Reading an antibody interface with a PUA domain

The target is the PUA domain of the probable tRNA pseudouridine synthase B from Picrophilus torridus. Its site combines a strand with neighbouring loops and helical segments.

Target sequence: YPKVIVKETALKNIAHGSDIYPAGIHAITGSPKKGDVVAVYTEKNELVATGTMMVNADEIYDLKVIDIDNVLI

Starting antibody Fv: VH: QVQLVQSGAEVKKPGSSVKVSCKASGGHNFDYTDHWVRQAPGQGLEYLGYIDSDDGETNYNEKFKGRVTITADKSTSTAYMELSSLRSEDTAVYYCARQLAIVQYLPLLYWGQGTMVTVSS VL: DVVMTQSPLSLPVTLGQPASISCRSSQSLVNSDGDTLLYWFQQRPGQSPRRLIYKVSNRYSGVPDRFSGSGSGTDFTLKISRVEAEDVGVYYCMQSVQKIPTFGQGTKLEIK

The predicted pose of the binder on its target:
């Protein structure tokens, strides 16, 4: 799956299944499009969740980016 | 949506300088890279340089090194390109373009409307 | 510097027919991550350039599926399966494998 790296400050929200907004993102690798499943990692490269892209990577602005599907922590 | 709005057209004499501004609207707190590209009348695109908002790092095309200076004011989301010692061959439309740093490998994602700079005696 | 060479430089096409634009680089465009950093831009008459294709074959959002990119290493192609009137303009390839990107000369697409 394409990798989305989140900021450490977003981990509590992700653990509760909260959706990911641009402010919680450190980096997105690959070329994910809306509807793609993505793997959510910490900056230490630890897999913590899977989610679904709510927008294309080239359309990220201020809306929800990732709808969390499975929390792994 | 991010929109890039550039300063208006300018007419300059040879040997003078021009400073073009590029203001982004629809702001977010992403790190970004602002790129500058020009296009002489009837010609192709020519890359000038960039500035990285994170650390202020600049890189310039060797052709323009010593004549081009790119700066930014992150508080106003505005980038500036200054070209000095103008010559008639510097007559071109100057574009800014923005890359959002959180998405890898998407350079020049948003483009300004262009600023015509005419250098004539 | 990486030199980008496009052909043809002028491309008259009949409406509804396919078009193909070639771009060749003087060096490989593959970076250390295994990504190929080749991009296409479209410039319609009187407008700023706009994004079209990233990393060889990926369409930006809003780009019609009649546009496709292909290629590897140093040889790349932009194809339009059925040319429409709005496709008139100049198409540029660009590399960003180096810190300073370079553009091809442009291919002017016209309806004949």
């Amino acid at each position: 799956y394409p990798k989305v790296i989140v900021k450490e400050t977003a981990l509590k929200n992700i653990a509760h299944g909260s959706d990911i907004y641009p402010a919680g993102i450190h980096a997105i690798t690959g070329s994910p499009k809306k509807g793609d499943v993505v793997a959510v990692y910490t900056e230490k490269n630890e897999l913590v969740a899977t989610g679904t892209m709510m927008v294309n990577a080239d359309e990220i602005y201020d809306l929800k980016v990732i709808d969390i599907d499975n929390v792994l922590i | 949506q991010v929109q890039l709005v550039q300063s208006g057209a300018e007419v300059k004499k040879p040997g003078s300088s021009v400073k073009v501004s590029c203001k982004a609207s629809g702001g977010h707190n992403f790190d970004y890279t602002d790129h500058w590209v020009r296009q002489a009348p009837g010609q192709g695109l020519e890359y000038l340089g960039y500035i990285d908002s994170d650390d202020g790092e600049t890189n310039y095309n060797e052709k323009f090194k010593g004549r081009v200076t790119i700066t930014a004011d992150k508080s106003t989301s505005t980038a500036y390109m200054e070209l000095s010692s103008l010559r008639s061959e510097d007559t071109a439309v100057y574009y800014c373009a923005r890359q959002l740093a959180i998405v890898q490998y998407l350079p020049l994602l948003y483009w300004g409307q262009g600023t015509m700079v005419t250098v004539s005696s | 510097d990486v030199v980008m060479t496009q052909s043809p430089l002028s491309l008259p096409v009949t409406l509804g027919q396919p078009a193909s634009i070639s771009c060749r680089s003087s060096q490989s465009l593959v970076n250390s991550d295994g990504d190929t950093l080749l991009y296409w831009f479209q410039q319609r008459p009187g407008q700023s350039p706009r994004r079209l294709i990233y990393k060889v074959s990926n369409r930006y959002s809003g780009v019609p599926d009649r546009f496709s990119g292909s290629g590897s290493g140093t040889d790349f192609t932009l194809k339009i399966s059925r040319v429409e009137a709005e496709d008139v303009g100049v198409y540029y390839c660009m590399q960003s494998v180096q810190k300073i990107p370079t553009f091809g000369q442009g291919t002017k697409l016209e309806i004949k």

The site includes P22, the stretch from I25 to T29, the loop from S31 to K33, and N56 through Y61. Binder residues carry H: for the heavy chain or L: for the light chain, while target residues have no prefix. Numbering runs sequentially along each chain and follows no antibody scheme. All structures and binding effects here are computed, not measured.

Q: What does Y to T at position L:54 do to the starting design?

A: The variant ranks about the same and is not kept. Framework residue L:Y54 rests against S31, which the shorter threonine hardly reaches. L:K55 loses its hydrogen bond to S31 while H:Q104 gains contact with A27, changes that may offset each other.

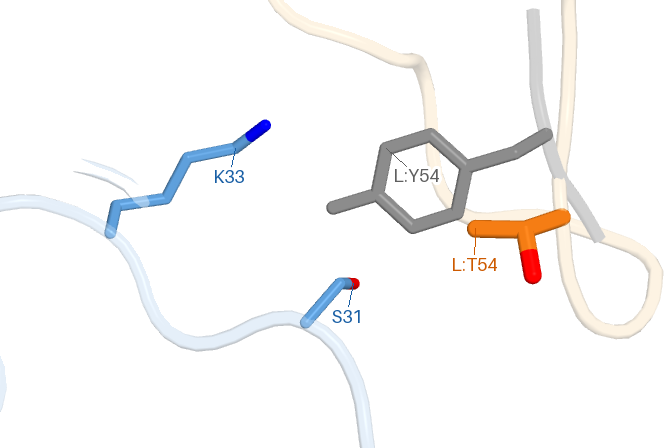
Y to T at position L:54 near S31 and K33, with the old side chain gray, the new one orange and target residues blue. Each close-up shows one of several predicted models, with close polar atoms joined by dashes; the description keeps to bonds found in a majority of the models.

Q: How does Y to V at position L:60 fare?

A: It is expected to hurt. In CDR-L2, L:Y60 lies against D58. The valine variant cannot be placed reliably, so lost packing from the broad ring is only a plausible explanation.

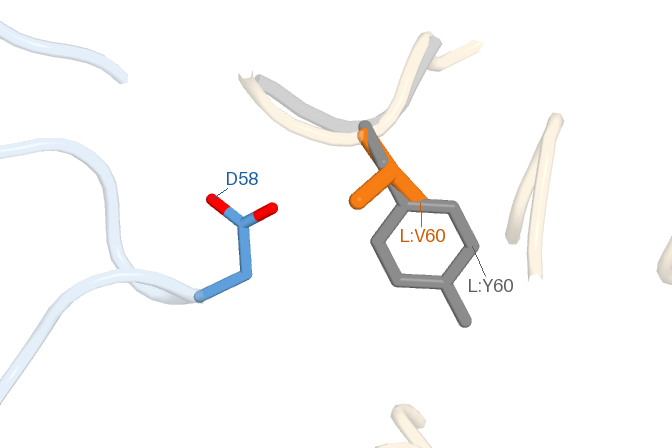
Y to V at position L:60, beside D58.

Q: What about L to F at position H:100 together with Y to R at position L:54?

A: The pair ranks worse. Beforehand, H:L100 grazes I60 and L:Y54 contacts S31. Afterwards the binding geometry is uncertain, and neither mutation can be blamed individually.

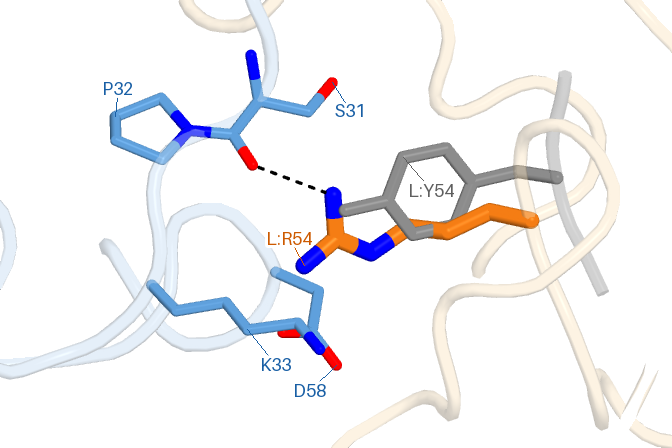
Y to R at position L:54, with S31, P32, K33 and D58.

Q: What follows from L to P at position H:109?

A: The predicted effect is negative. This CDR-H3 leucine only brushes D58, and the variant yields no dependable structure. Proline restricts the backbone and may disturb the base of the loop.

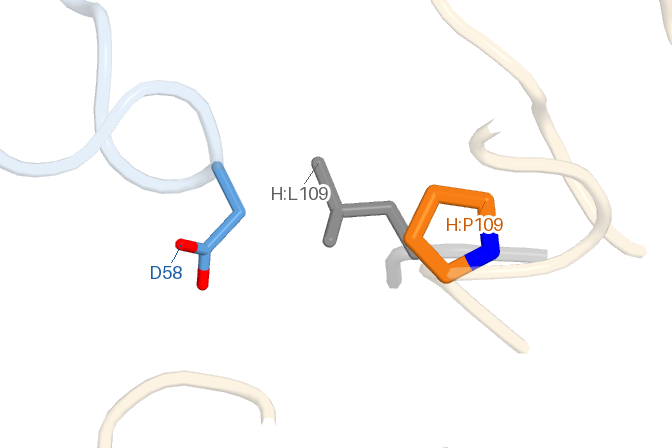
L to P at position H:109, near D58.

Q: And Q to P at position H:104?

A: This mutation is predicted to improve binding and enters the running best. H:Q104 forms a backbone hydrogen bond with I28, whereas proline lacks an amide hydrogen and scarcely meets that residue. However, H:V103 gains contact with I28, and H:Y105 with T29 and S31, although L:Y54 leaves S31. Proline may favor a CDR-H3 shape whose packing outweighs the lost bond.

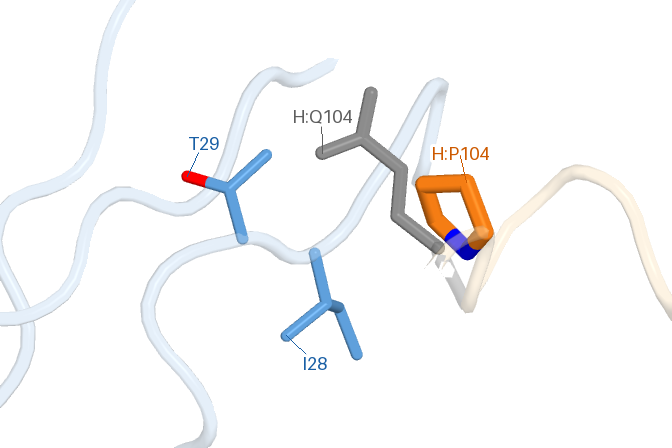
Q to P at position H:104, alongside I28 and T29.

Q: How does F to M at position H:30 compare?

A: It ranks better and is carried forward. Both side chains pack against P22 from CDR-H1, while the contacts of H:V103 with I28 and H:Y105 with T29 disappear. Flexible methionine may fit more comfortably, but the contacts do not explain the gain.

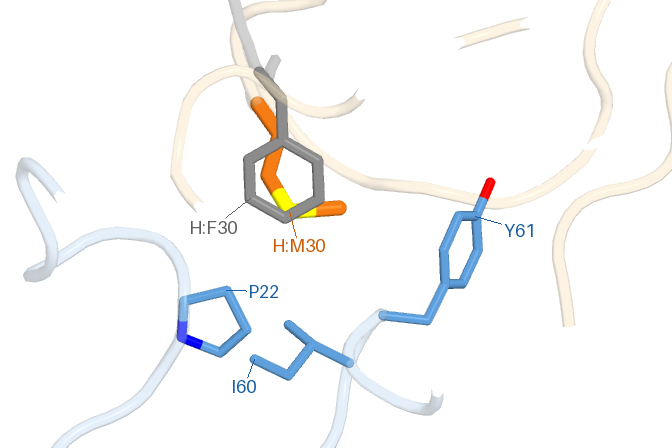
F to M at position H:30, with P22, I60 and Y61.

Q: What happens with Y to R at position H:105?

A: It is expected to reduce affinity sharply. The tyrosine sits against S31, and no trustworthy pose emerges with arginine. A flexible, charged chain may be a poor substitute for a flat ring here.

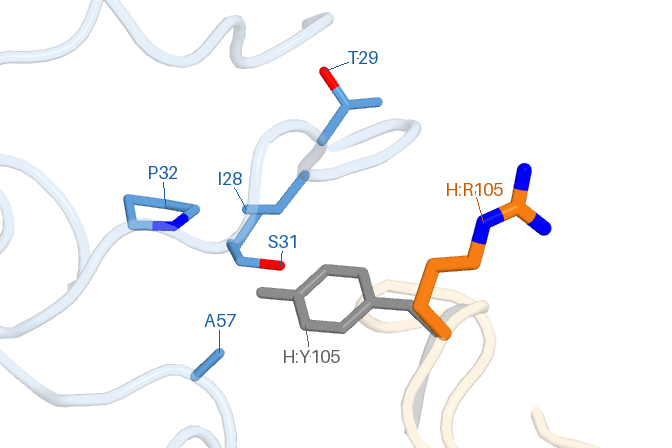
Y to R at position H:105, overlaid on the earlier design's pose near I28, S31 and A57.

Q: Where does M to Y at position H:30 rank?

A: It ranks far worse. Tyrosine retains the P22 contact, packs against Y61, and hydrogen bonds to D62 and the Y61 backbone. These additions do not account for the result. Accommodating a rigid ring and removing water from its hydroxyl may cost more than the new bonds return.

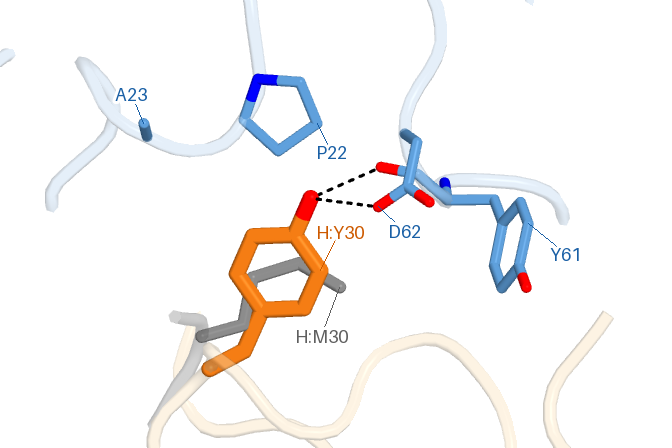
M to Y at position H:30, among P22, A23, Y61 and D62.

Q: What is the effect of Y to W at position H:105?

A: The predicted effect is neutral, so tyrosine stays. Tryptophan keeps the S31 contact, reaches A57 and hydrogen bonds to the I28 backbone, while H:V103 regains I28. The larger ring seems tolerated in this setting, without a net benefit.

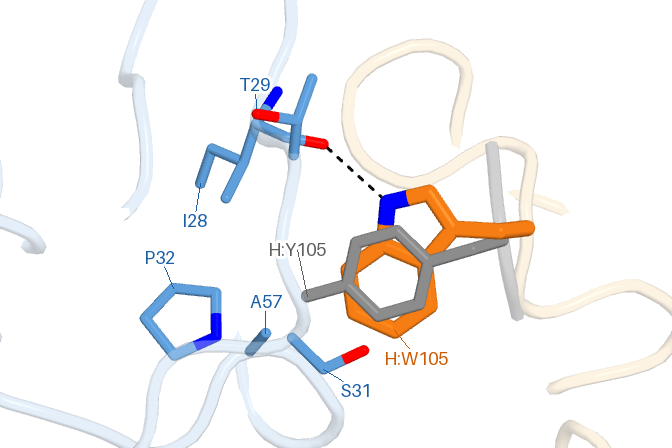
Y to W at position H:105, near I28, S31 and A57.

Q: Does P to D at position L:101 matter?

A: It is expected to help, and the running best takes it on. Neither residue at this CDR-L3 position makes lasting contact with the target. The cause may be indirect, perhaps involving loop shape or charge.

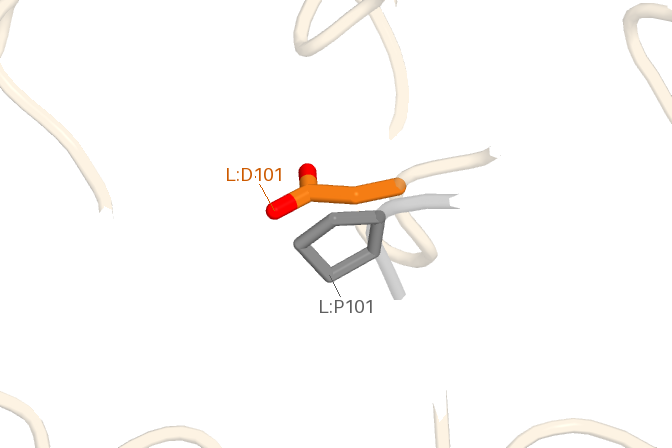
P to D at position L:101, with no target residue close enough to show.

Q: What comes of G to Y at position H:26 plus T to I at position H:33?

A: Together they are expected to enhance affinity, and both are kept. Where glycine only skims Y61, H:Y26 supplies a ring that packs against it. Position H:33 has no stable target contact before or after. The aromatic contact is a tempting explanation, but neither CDR-H1 mutation is tested alone.

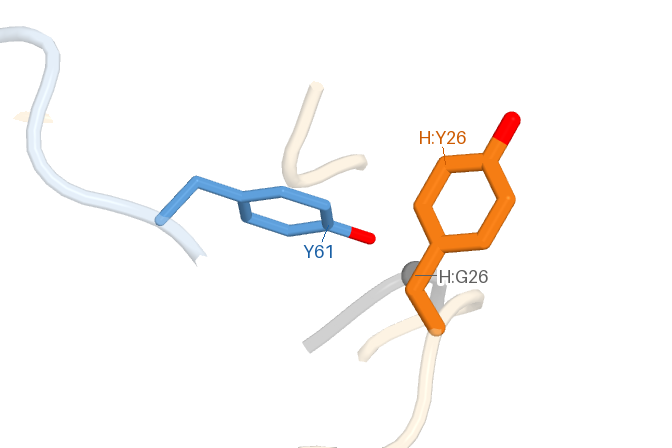
G to Y at position H:26, next to Y61.

Q: How about I to V at position H:102?

A: This is predicted to impair binding. H:I102 nestles among P22, I25, H26 and I60, with a backbone hydrogen bond to I28. Valine keeps the bond but loses P22 and I60, and H:M30 also parts from P22. Isoleucine's extra carbon appears to help fill this largely nonpolar patch.

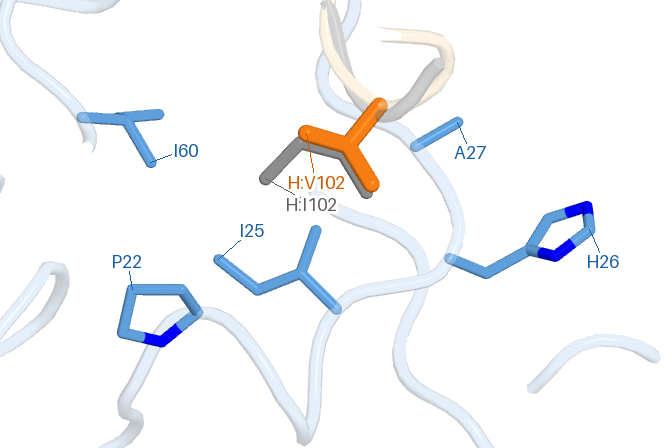
I to V at position H:102, among P22, I25, H26 and I60.

Q: What does Y to F at position H:105 change?

A: The variant ranks worse. Phenylalanine preserves the contacts that tyrosine now makes with I28 and S31 and adds A57, but H:I102 loses I60 and H:V103 loses A57. Removing the hydroxyl may shift the ring at its neighbours' expense.

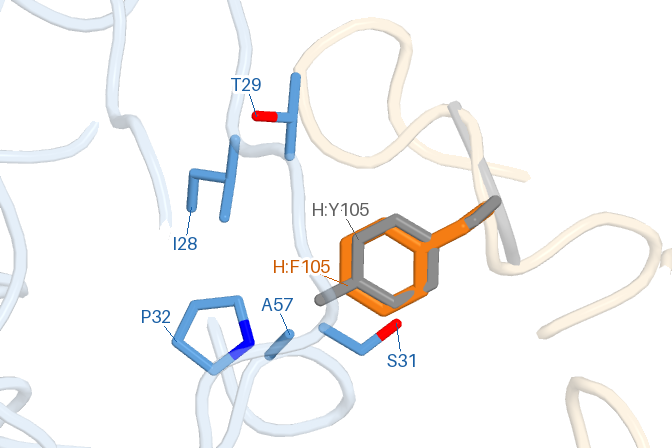
Y to F at position H:105, with I28, S31 and A57.

Q: How does L to K at position H:109 turn out?

A: The predicted effect is strongly negative. Leucine by now packs against D58, and lysine does too, adding a hydrogen bond to its backbone. H:Y105 gains T29 and L:S61 bonds to E59, but H:I102 loses I60, and both H:V103 and H:L106 lose A57. The polar gains seem unable to replace that hydrophobic packing.

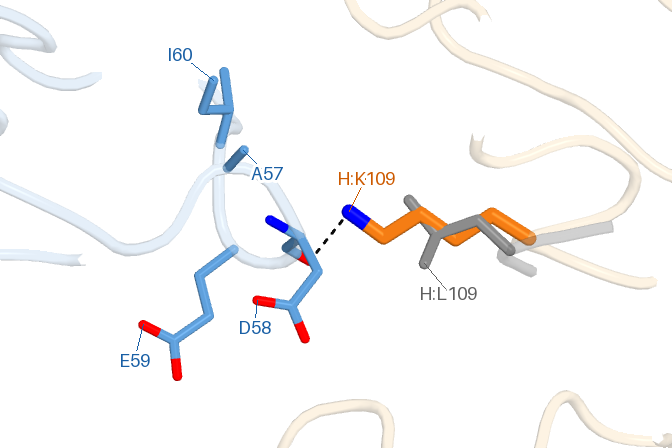
L to K at position H:109, near A57, D58, E59 and I60.

Q: What does Y to W at position H:105 do in the current running best?

A: Here it is expected to hurt. Tyrosine contacts I28 and S31, whereas tryptophan bonds to the I28 backbone and lies against S31, P32 and A57. H:I102 loses P22, which may explain why a previously neutral mutation now carries a cost.

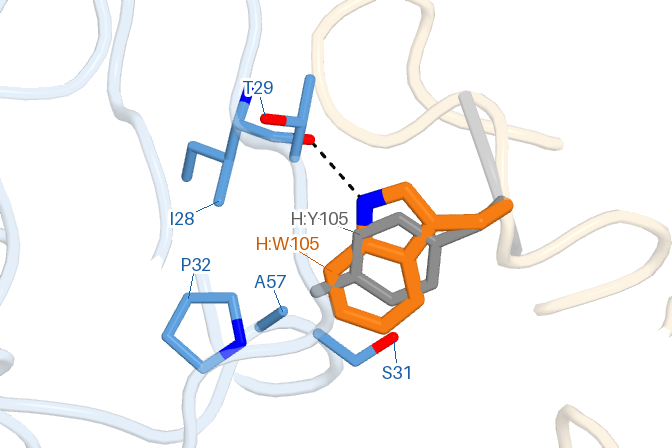
Y to W at position H:105, beside I28, S31, P32 and A57.

The best design overall ranks far better than the start and has a confidently predicted interface. It carries H:Y26, H:M30, H:I33, H:P104 and L:D101.

Final sequence: VH: QVQLVQSGAEVKKPGSSVKVSCKASYGHNMDYIDHWVRQAPGQGLEYLGYIDSDDGETNYNEKFKGRVTITADKSTSTAYMELSSLRSEDTAVYYCARQLAIVPYLPLLYWGQGTMVTVSS VL: DVVMTQSPLSLPVTLGQPASISCRSSQSLVNSDGDTLLYWFQQRPGQSPRRLIYKVSNRYSGVPDRFSGSGSGTDFTLKISRVEAEDVGVYYCMQSVQKIDTFGQGTKLEIK

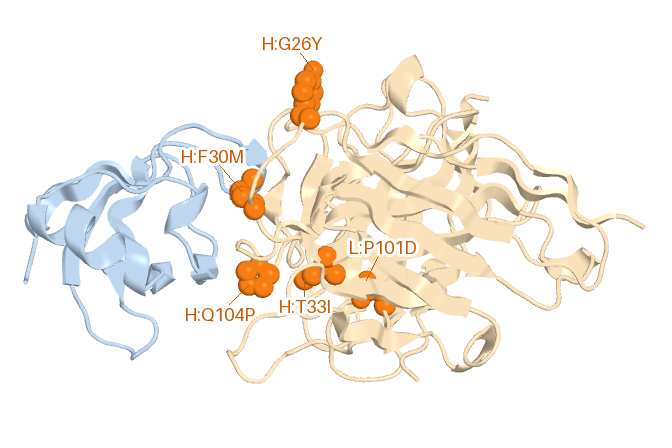
The final complex, with the target pale blue, the binder pale orange and side chains that differ from the start as orange spheres.

For this target, the predictions favor a largely hydrophobic CDR-H3. Isoleucine at H:102 spans P22, I25, H26 and I60 while its backbone pairs with I28. Proline suits H:104, tyrosine at H:105 covers I28 and S31, and H:V103, H:L106 and H:L109 supply aliphatic packing along A57 and D58.

Around that core, they favor methionine at H:30 against P22 and Y61, with H:V2 and H:Y26 also meeting Y61. CDR-L2 contributes the ring of L:Y60 against D58 and polar side chains for hydrogen bonds: L:K55 to S31, L:N58 to K33, and L:S61 to N56 and D58. Aspartate is favored at L:101 without steady contact, while H:Y26 and H:I33 are supported only as a pair.

The predictions argue against positive charge at H:105 or H:109, proline at H:109, tyrosine at H:30, and shortening H:102 or L:60 to valine. Even other aromatic rings bring no advantage at H:105, and an added hydrogen bond is not expected to help when it displaces the central packing.